A tryptophan sits on a loop between helices, at one end of a long, largely hydrophobic surface. That surface belongs to our target, a WXG100 family type VII secretion target from Streptomyces, and a 92-residue minibinder lays its strands across it. Every structure and outcome here is a computed prediction, and nothing has been measured in an assay.

Here is the target: MASEFARLLKQDFSDAKADAEACVTAWRKLSTTMDALTNRHRAHVTGPLHRSWKGDDADSALFFLEDVESRLGVVETEAMAVARVVDTTRIWMESAQTALRNAVRRAEEDRFEVDDDGWVTDPTTADLPRNDPDAQQIVADRSGLLGEYRARITAR

And here is the starting binder: DDVSFELEIDEDGNIVTTQEQEKNGKTFVLYNVYDPEKDRIIAVGFVIDEDGNAEMFFTDGDIVEIEKVRVDSAAEARRIAEEIIEEALAND

The two are predicted to dock like this:
């Protein structure tokens, strides 16, 4: 668990992002290419044969060709679905990392410390006098903030 | 009814699809090559009866040809279609 927090926080996704973007692009390209192929098949194979070829054999063949077009459409839809899954997964992971980094940054801006396990501590109160009422109020105020930052980081 | 569908991308980036179906004693074969750079389809198909008599069609987007041929099997039809399409691509 500790190594996974540090890995997620520090993970450089630049290579993985480039690979995912290339993968999304390739699958989207396949999907658009299949759409163009299907349109060409309809316009330049099925359509002209429908007009030129007559008889019972032609009717059966045209039915077969329409089934071909349906199967090509399935490939198009499946390629787009793969692209959407890859892209959505990448976006979700980047959003999670950004949210975690922001939570850690905000805790550090309030002078808390976040260790490699994601545990938040407050070093600013460690040396305060125990018998000082002002110090006790400072500890109480920061203890509330500490709990809030721990909750934000744990939710990631 | 037996149906098969195959799709591959060749080394030039063309999409090659093959479909075969047997129905009512007839065998249907379709071989498609789509060139995405030229937005061009070349197709060869067959309707083969039980005796091996067939009607073959060819289209390259501009020309549609239909002729009667003799083909003994779907495998032979496939081989003939591949040769016709390779020739058409080579002349392109």
């Amino acid at each position: 668990m500790a190594s996974e927090f540090a890995r997620l926080l520090k993970q450089d996704f630049s290579d993985a992002k480039a690979d995912a973007e290339a993968c999304v692009t390739a699958w989207r390209k396949l999907s658009t290419t299949m759409d163009a192929l299907t349109n060409r098949h309809r316009a330049h194979v099925t359509g002209p044969l429908h007009r030129s070829w007559k008889g019972d054999d032609a009717d059966s063949a045209l039915f077969f060709l329409e089934d071909v077009e349906s199967r090509l459409g399935v490939v198009e839809t499946e390629a787009m679905a793969v692209a959407r899954v890859v892209d959505t997964t990448r976006i979700w992971m980047e959003s999670a990392q950004t949210a975690l980094r922001n939570a850690v940054r905000r805790a550090e801006e309030d002078r808390f410390e976040v260790d490699d396990d994601g545990w938040v501590t407050d070093p600013t109160t460690a040396d305060l006098p125990r018998n000082d009422p002002d110090a006790q109020q400072i500890v109480a105020d920061r203890s509330g903030l500490l709990g809030e930052y721990r909750a934000r980081i744990t939710a990631r | 009814d037996d149906v098969s569908f195959e799709l591959e991308i060749d080394e030039d980036g063309n999409i090659v699809t093959t479909q075969e179906q047997e129905k009512n004693g007839k065998t249907f074969v379709l071989y498609n090559v789509y060139d995405p750079e030229k937005d061009r389809i070349i197709a060869v198909g067959f309707v083969i009866d039980e005796d091996g008599n067939a009607e073959m069609f060819f289209t390259d987007g501009d020309i549609v040809e239909i002729e009667k041929v003799r083909v003994d099997s779907a495998a032979e039809a496939r081989r003939i279609a591949e040769e016709i399409i390779e020739e058409a691509l080579a002349n392109d």

Swaps are always in the binder. We compare each mutant with the best design so far, which we call the reference.

We begin with isoleucine in place of Tyr34 and tyrosine in place of Pro36. Tyr34 lies across the target's Thr33, Ala36, Leu37 and Arg40, while Pro36 touches that threonine from a loop. This mutant ranks lower. It has no reliably predicted position on the target, so we can only suspect that the broad ring at 34 is missed.

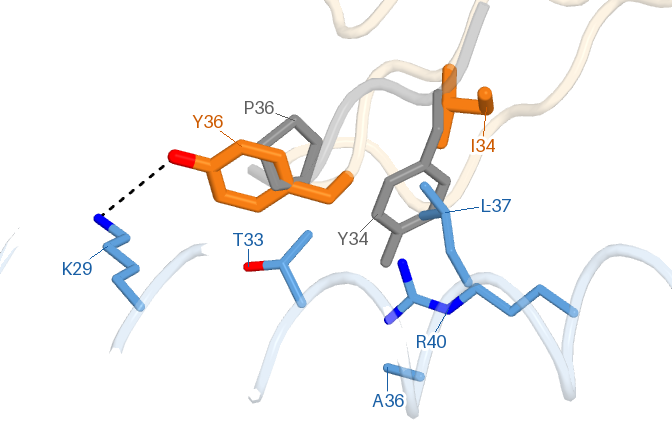
Isoleucine in place of Tyr34 and tyrosine in place of Pro36, with old side chains gray, new ones orange, and target residues including Thr33 and Arg40 blue. Dashes in these pictures mark polar contacts in a single prediction; the text goes by what most predictions agree on, which may be fewer bonds.

Next come glutamine in place of Pro36, by the target's Thr33, and tyrosine in place of Asp39, which forms a salt bridge from strand 4 to the target's Arg40. The pair ranks lower. Gln36 gains a hydrogen bond to the threonine, but Tyr39 holds the arginine only through its backbone. Nearby packing also thins, which may contribute.

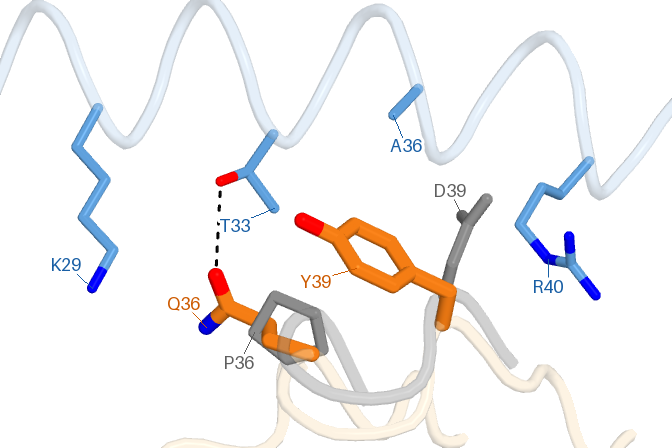
Tyrosine in place of Asp39 and glutamine in place of Pro36, with target Thr33 and Arg40.

Now take valine in place of Thr17 and glutamine in place of Met56. Thr17, on strand 2, grazes the target's Leu72, and Met56 has no lasting contact. The mutant ranks higher and becomes the reference. Val17 settles against that leucine, while Gln56 stays out of the interface. Trading a hydroxyl for a methyl plausibly suits this greasy patch, though neither swap is tested alone.

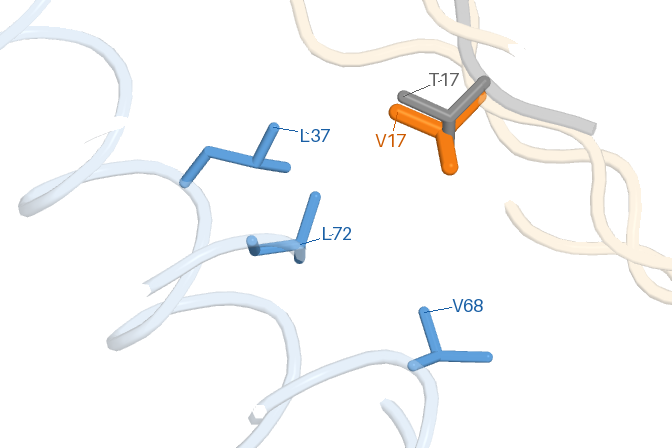
Valine in place of Thr17, with target Leu37, Val68 and Leu72.

On strand 3, we try aspartate in place of Asn32, which brushes the target's His41, and tryptophan in place of Tyr34, which spans the target helix from Thr33 to Arg40. The rank is about the same, so the reference stays. Asp32 hydrogen-bonds to the histidine, and Trp34 covers what tyrosine did. Apparently another large aromatic can serve here.

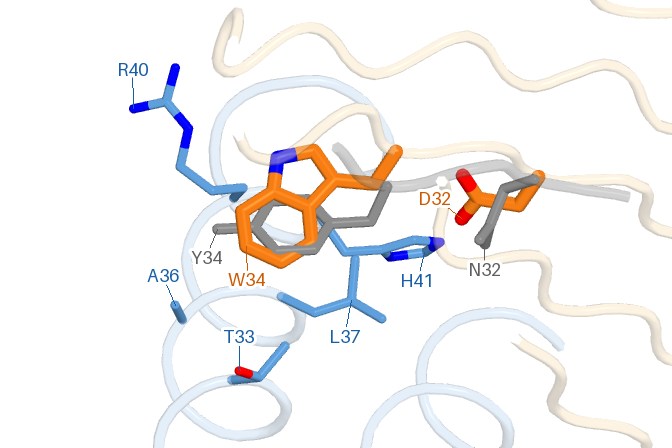
Tryptophan in place of Tyr34 and aspartate in place of Asn32, with target Leu37, Arg40 and His41.

What about isoleucine in place of Leu7 and tyrosine in place of Phe28? Leu7, on strand 1, meets the target's Met34 and Val75, and Phe28, on strand 3, covers the target's Ser60, Ala61 and Phe64. This one ranks roughly level, and neither swap is kept. Both new residues retain the old partners, and Tyr28 adds a hydrogen bond to the serine without evident benefit.

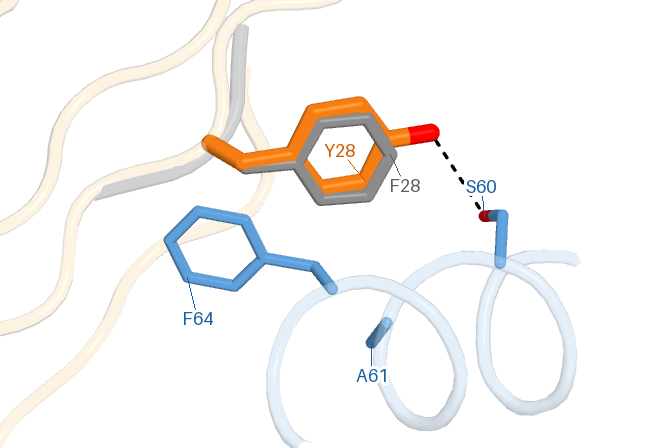
Tyrosine in place of Phe28, with target Ser60, Ala61 and Phe64.

Then we have threonine in place of Ser4, which lacks a regular partner, and serine in place of Ala43, which rests on the target's Val45 from strand 4. Together they rank higher, and both carry forward. Thr4 stays uninvolved, and Ser43 touches the same valine. Contacts elsewhere come and go, offering no clear explanation.

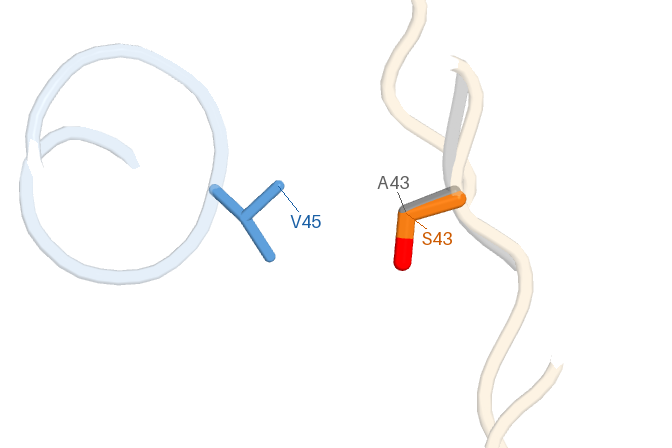
Serine in place of Ala43, with target Val45.

Consider glycine in place of Phe28 and serine in place of Glu55. Phe28 now leans on the target's Phe64 and Leu65. Glu55, on strand 5, hydrogen-bonds to the target's loop tryptophan, Trp53, and lies against its Asp57. We get a higher rank and a new reference. Gly28 hardly reaches the target, while Ser55 stays against the tryptophan and hydrogen-bonds to the aspartate, which also gains a salt bridge from the binder's Lys68. Relief of repulsion between negative charges is a likely reason, although the glycine may contribute.

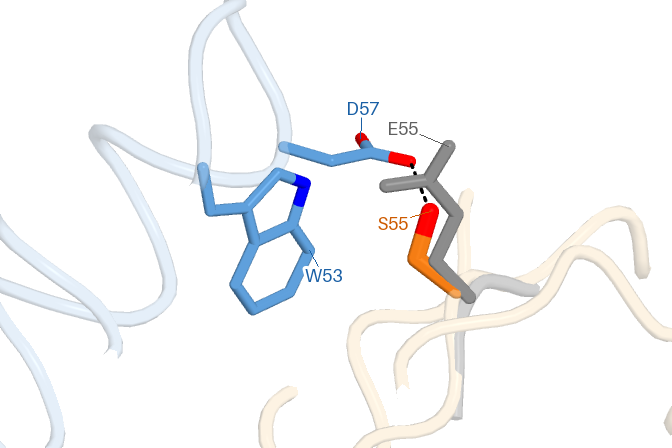
Serine in place of Glu55, with target Trp53 and Asp57.

The next mutant has glutamate in place of Lys23, which lies along the target's Phe63 and Phe64, and tyrosine in place of Ile66, which meets the target's Leu49 and Trp53 from strand 6. Its rank hardly moves, and the reference stands. Glu23 keeps both rings. Tyr66 keeps the tryptophan but gives up the leucine and bonds to the backbone of the target's Ser52, perhaps an even exchange.

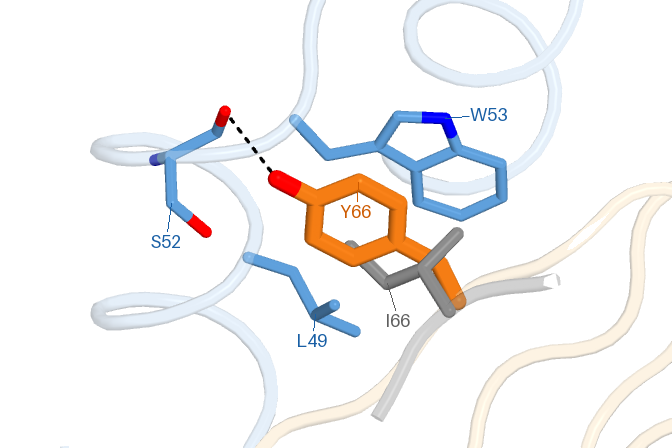
Tyrosine in place of Ile66, with target Leu49, Ser52 and Trp53.

Now we pair tyrosine in place of Asp39, the partner of the target's Arg40, with leucine in place of Ser55, which contacts the target's Trp53 and Asp57. The result ranks far lower, and no dependable arrangement of the complex emerges. Both swaps put bulk where a small polar group meets a target charge, so either could be responsible.

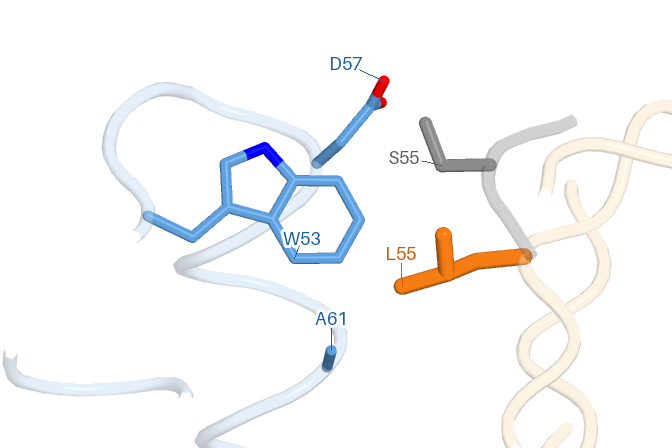
Leucine in place of Ser55, with target Trp53, Asp57 and Ala61.

Serine in place of Glu6 and valine in place of Ile42 alter positions on strands 1 and 4 that have no persistent target contact. The mutant ranks about level and is set aside. Neither new residue engages the target, which probably explains the indifference.

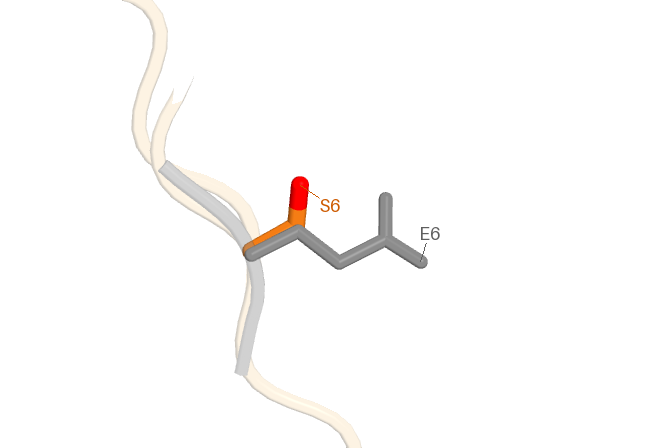
Serine in place of Glu6, with no target residue near enough to draw.

Here is glycine in place of Asp39, with isoleucine in place of Val64. The aspartate pairs with the target's Arg40, and the valine, on strand 6, skims the target's Pro48 and Leu49. The ranking is essentially unchanged, and we keep the reference. Ile64 presses on the proline, and Gly39 retains only the backbone hydrogen bond to the arginine. So that salt bridge looks dispensable, unless the isoleucine compensates.

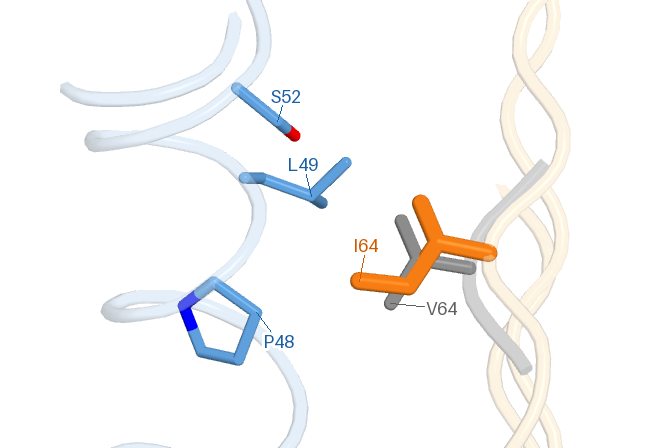
Isoleucine in place of Val64, with target Pro48, Leu49 and Ser52.

We move to threonine in place of Ile9, which has no stable contact, and arginine in place of Lys26, which makes a salt bridge from strand 3 to the target's Asp57. This ranks alongside the reference and is not adopted. Thr9 remains unengaged, and Arg26 touches the aspartate without the bridge, suggesting some latitude here.

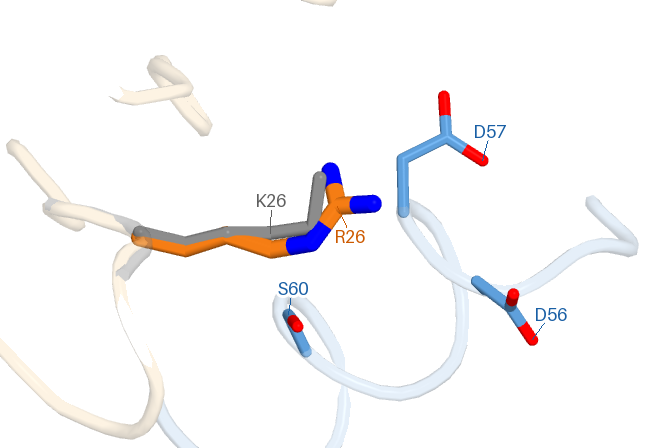
Arginine in place of Lys26, with target Asp56, Asp57 and Ser60.

Another mutant combines leucine in place of Ile9 with valine in place of Ile42, both outside the regular contacts. It ranks much the same, leaving the reference in place. The new side chains also find no lasting partner, so these conservative swaps seem to matter little.

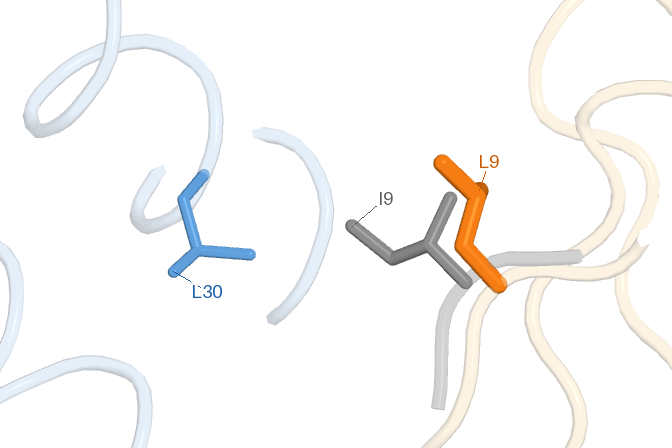
Leucine in place of Ile9, with target Leu30.

Arginine in place of Lys26 returns, now with leucine in place of Phe57. The lysine pairs with the target's Asp57, while the binder's Phe57, on strand 5, nestles against the target's Leu49 and Trp53. This mutant ranks far lower. Arg26 keeps the salt bridge, but Leu57 reaches only the leucine and loses the tryptophan. Since the arginine is tolerated in the earlier pairing, the missing aromatic ring is the likelier cause.

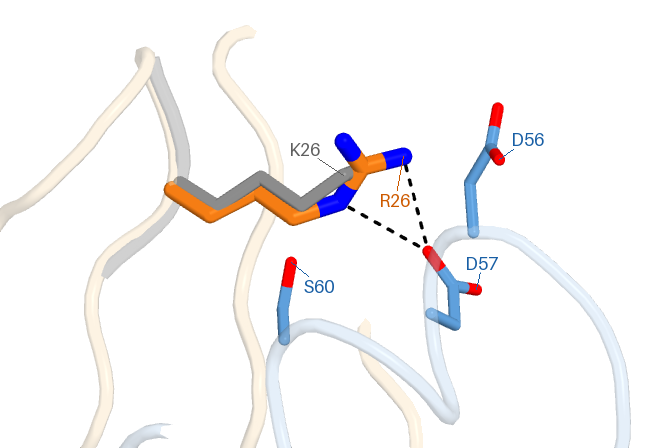
Arginine in place of Lys26, beside target Asp56, Asp57 and Ser60.

Suppose we put tyrosine in place of Gly28 and serine in place of Asn32, which just brush the target's Phe64 and His41, respectively. There is no real change in rank, and the reference holds. Tyr28 covers the phenylalanine and hydrogen-bonds to the target's Ser60, while Ser32 has no consistent partner. The binder's Lys23 loses its packing, possibly offsetting the gain.

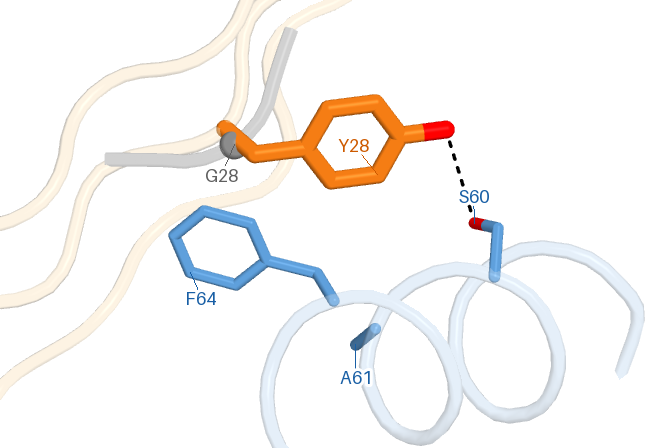
Tyrosine in place of Gly28, with target Ser60, Ala61 and Phe64.

Take lysine in place of Ile15 and asparagine in place of Asp39. Ile15, on strand 2, sits on the target's Thr33 and Leu37, and Asp39 bridges to the target's Arg40. The combination ranks far lower. Lys15 scarcely meets the threonine, and Asn39 keeps just the backbone bond. Given that glycine is tolerated at 39, suspicion falls mainly on bringing a charge into hydrophobic packing at 15.

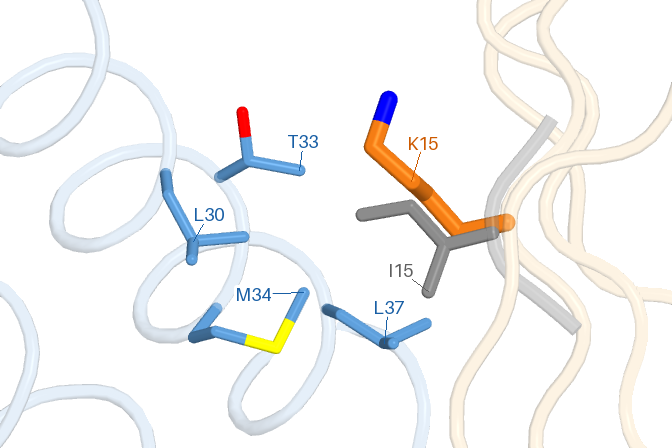
Lysine in place of Ile15, with target Thr33, Met34 and Leu37.

The best design overall therefore carries Thr4, Val17, Gly28, Ser43, Ser55 and Gln56. It ranks far higher than the start, and its interface is predicted with confidence.

Here is its sequence: DDVTFELEIDEDGNIVVTQEQEKNGKTGVLYNVYDPEKDRIISVGFVIDEDGNASQFFTDGDIVEIEKVRVDSAAEARRIAEEIIEEALAND

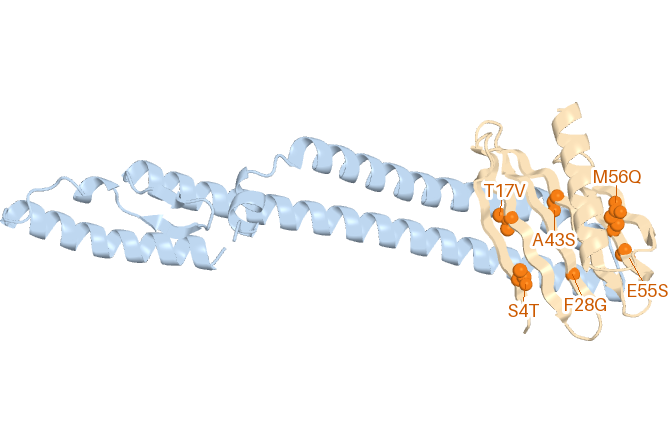
The whole final complex, with the target pale blue, the binder pale orange, and side chains that differ from the start as orange spheres.

So what does this target want? Remembering that every swap comes in a pair, we can say the predictions favor a hydrophobic face, with the binder's Phe5, Leu7, Ile15, Val17, Leu30 and Ile41 along the target helices. They favor a large aromatic at binder position 34, over the target's Leu37 and Arg40, and phenylalanine at 57, joined by Ile66, against the target's Leu49 and Trp53. Beside the target's Asp57, they favor a small, neutral hydrogen-bonding residue at binder position 55, with positive charges nearby at 26 and 68. Binder position 28 accepts glycine or a ring, and 39 accepts aspartate or glycine. The binder changes they suggest avoiding are a charge at 15, tyrosine at 39, an acidic or bulky greasy side chain at 55, and the loss of the ring at 34 or 57.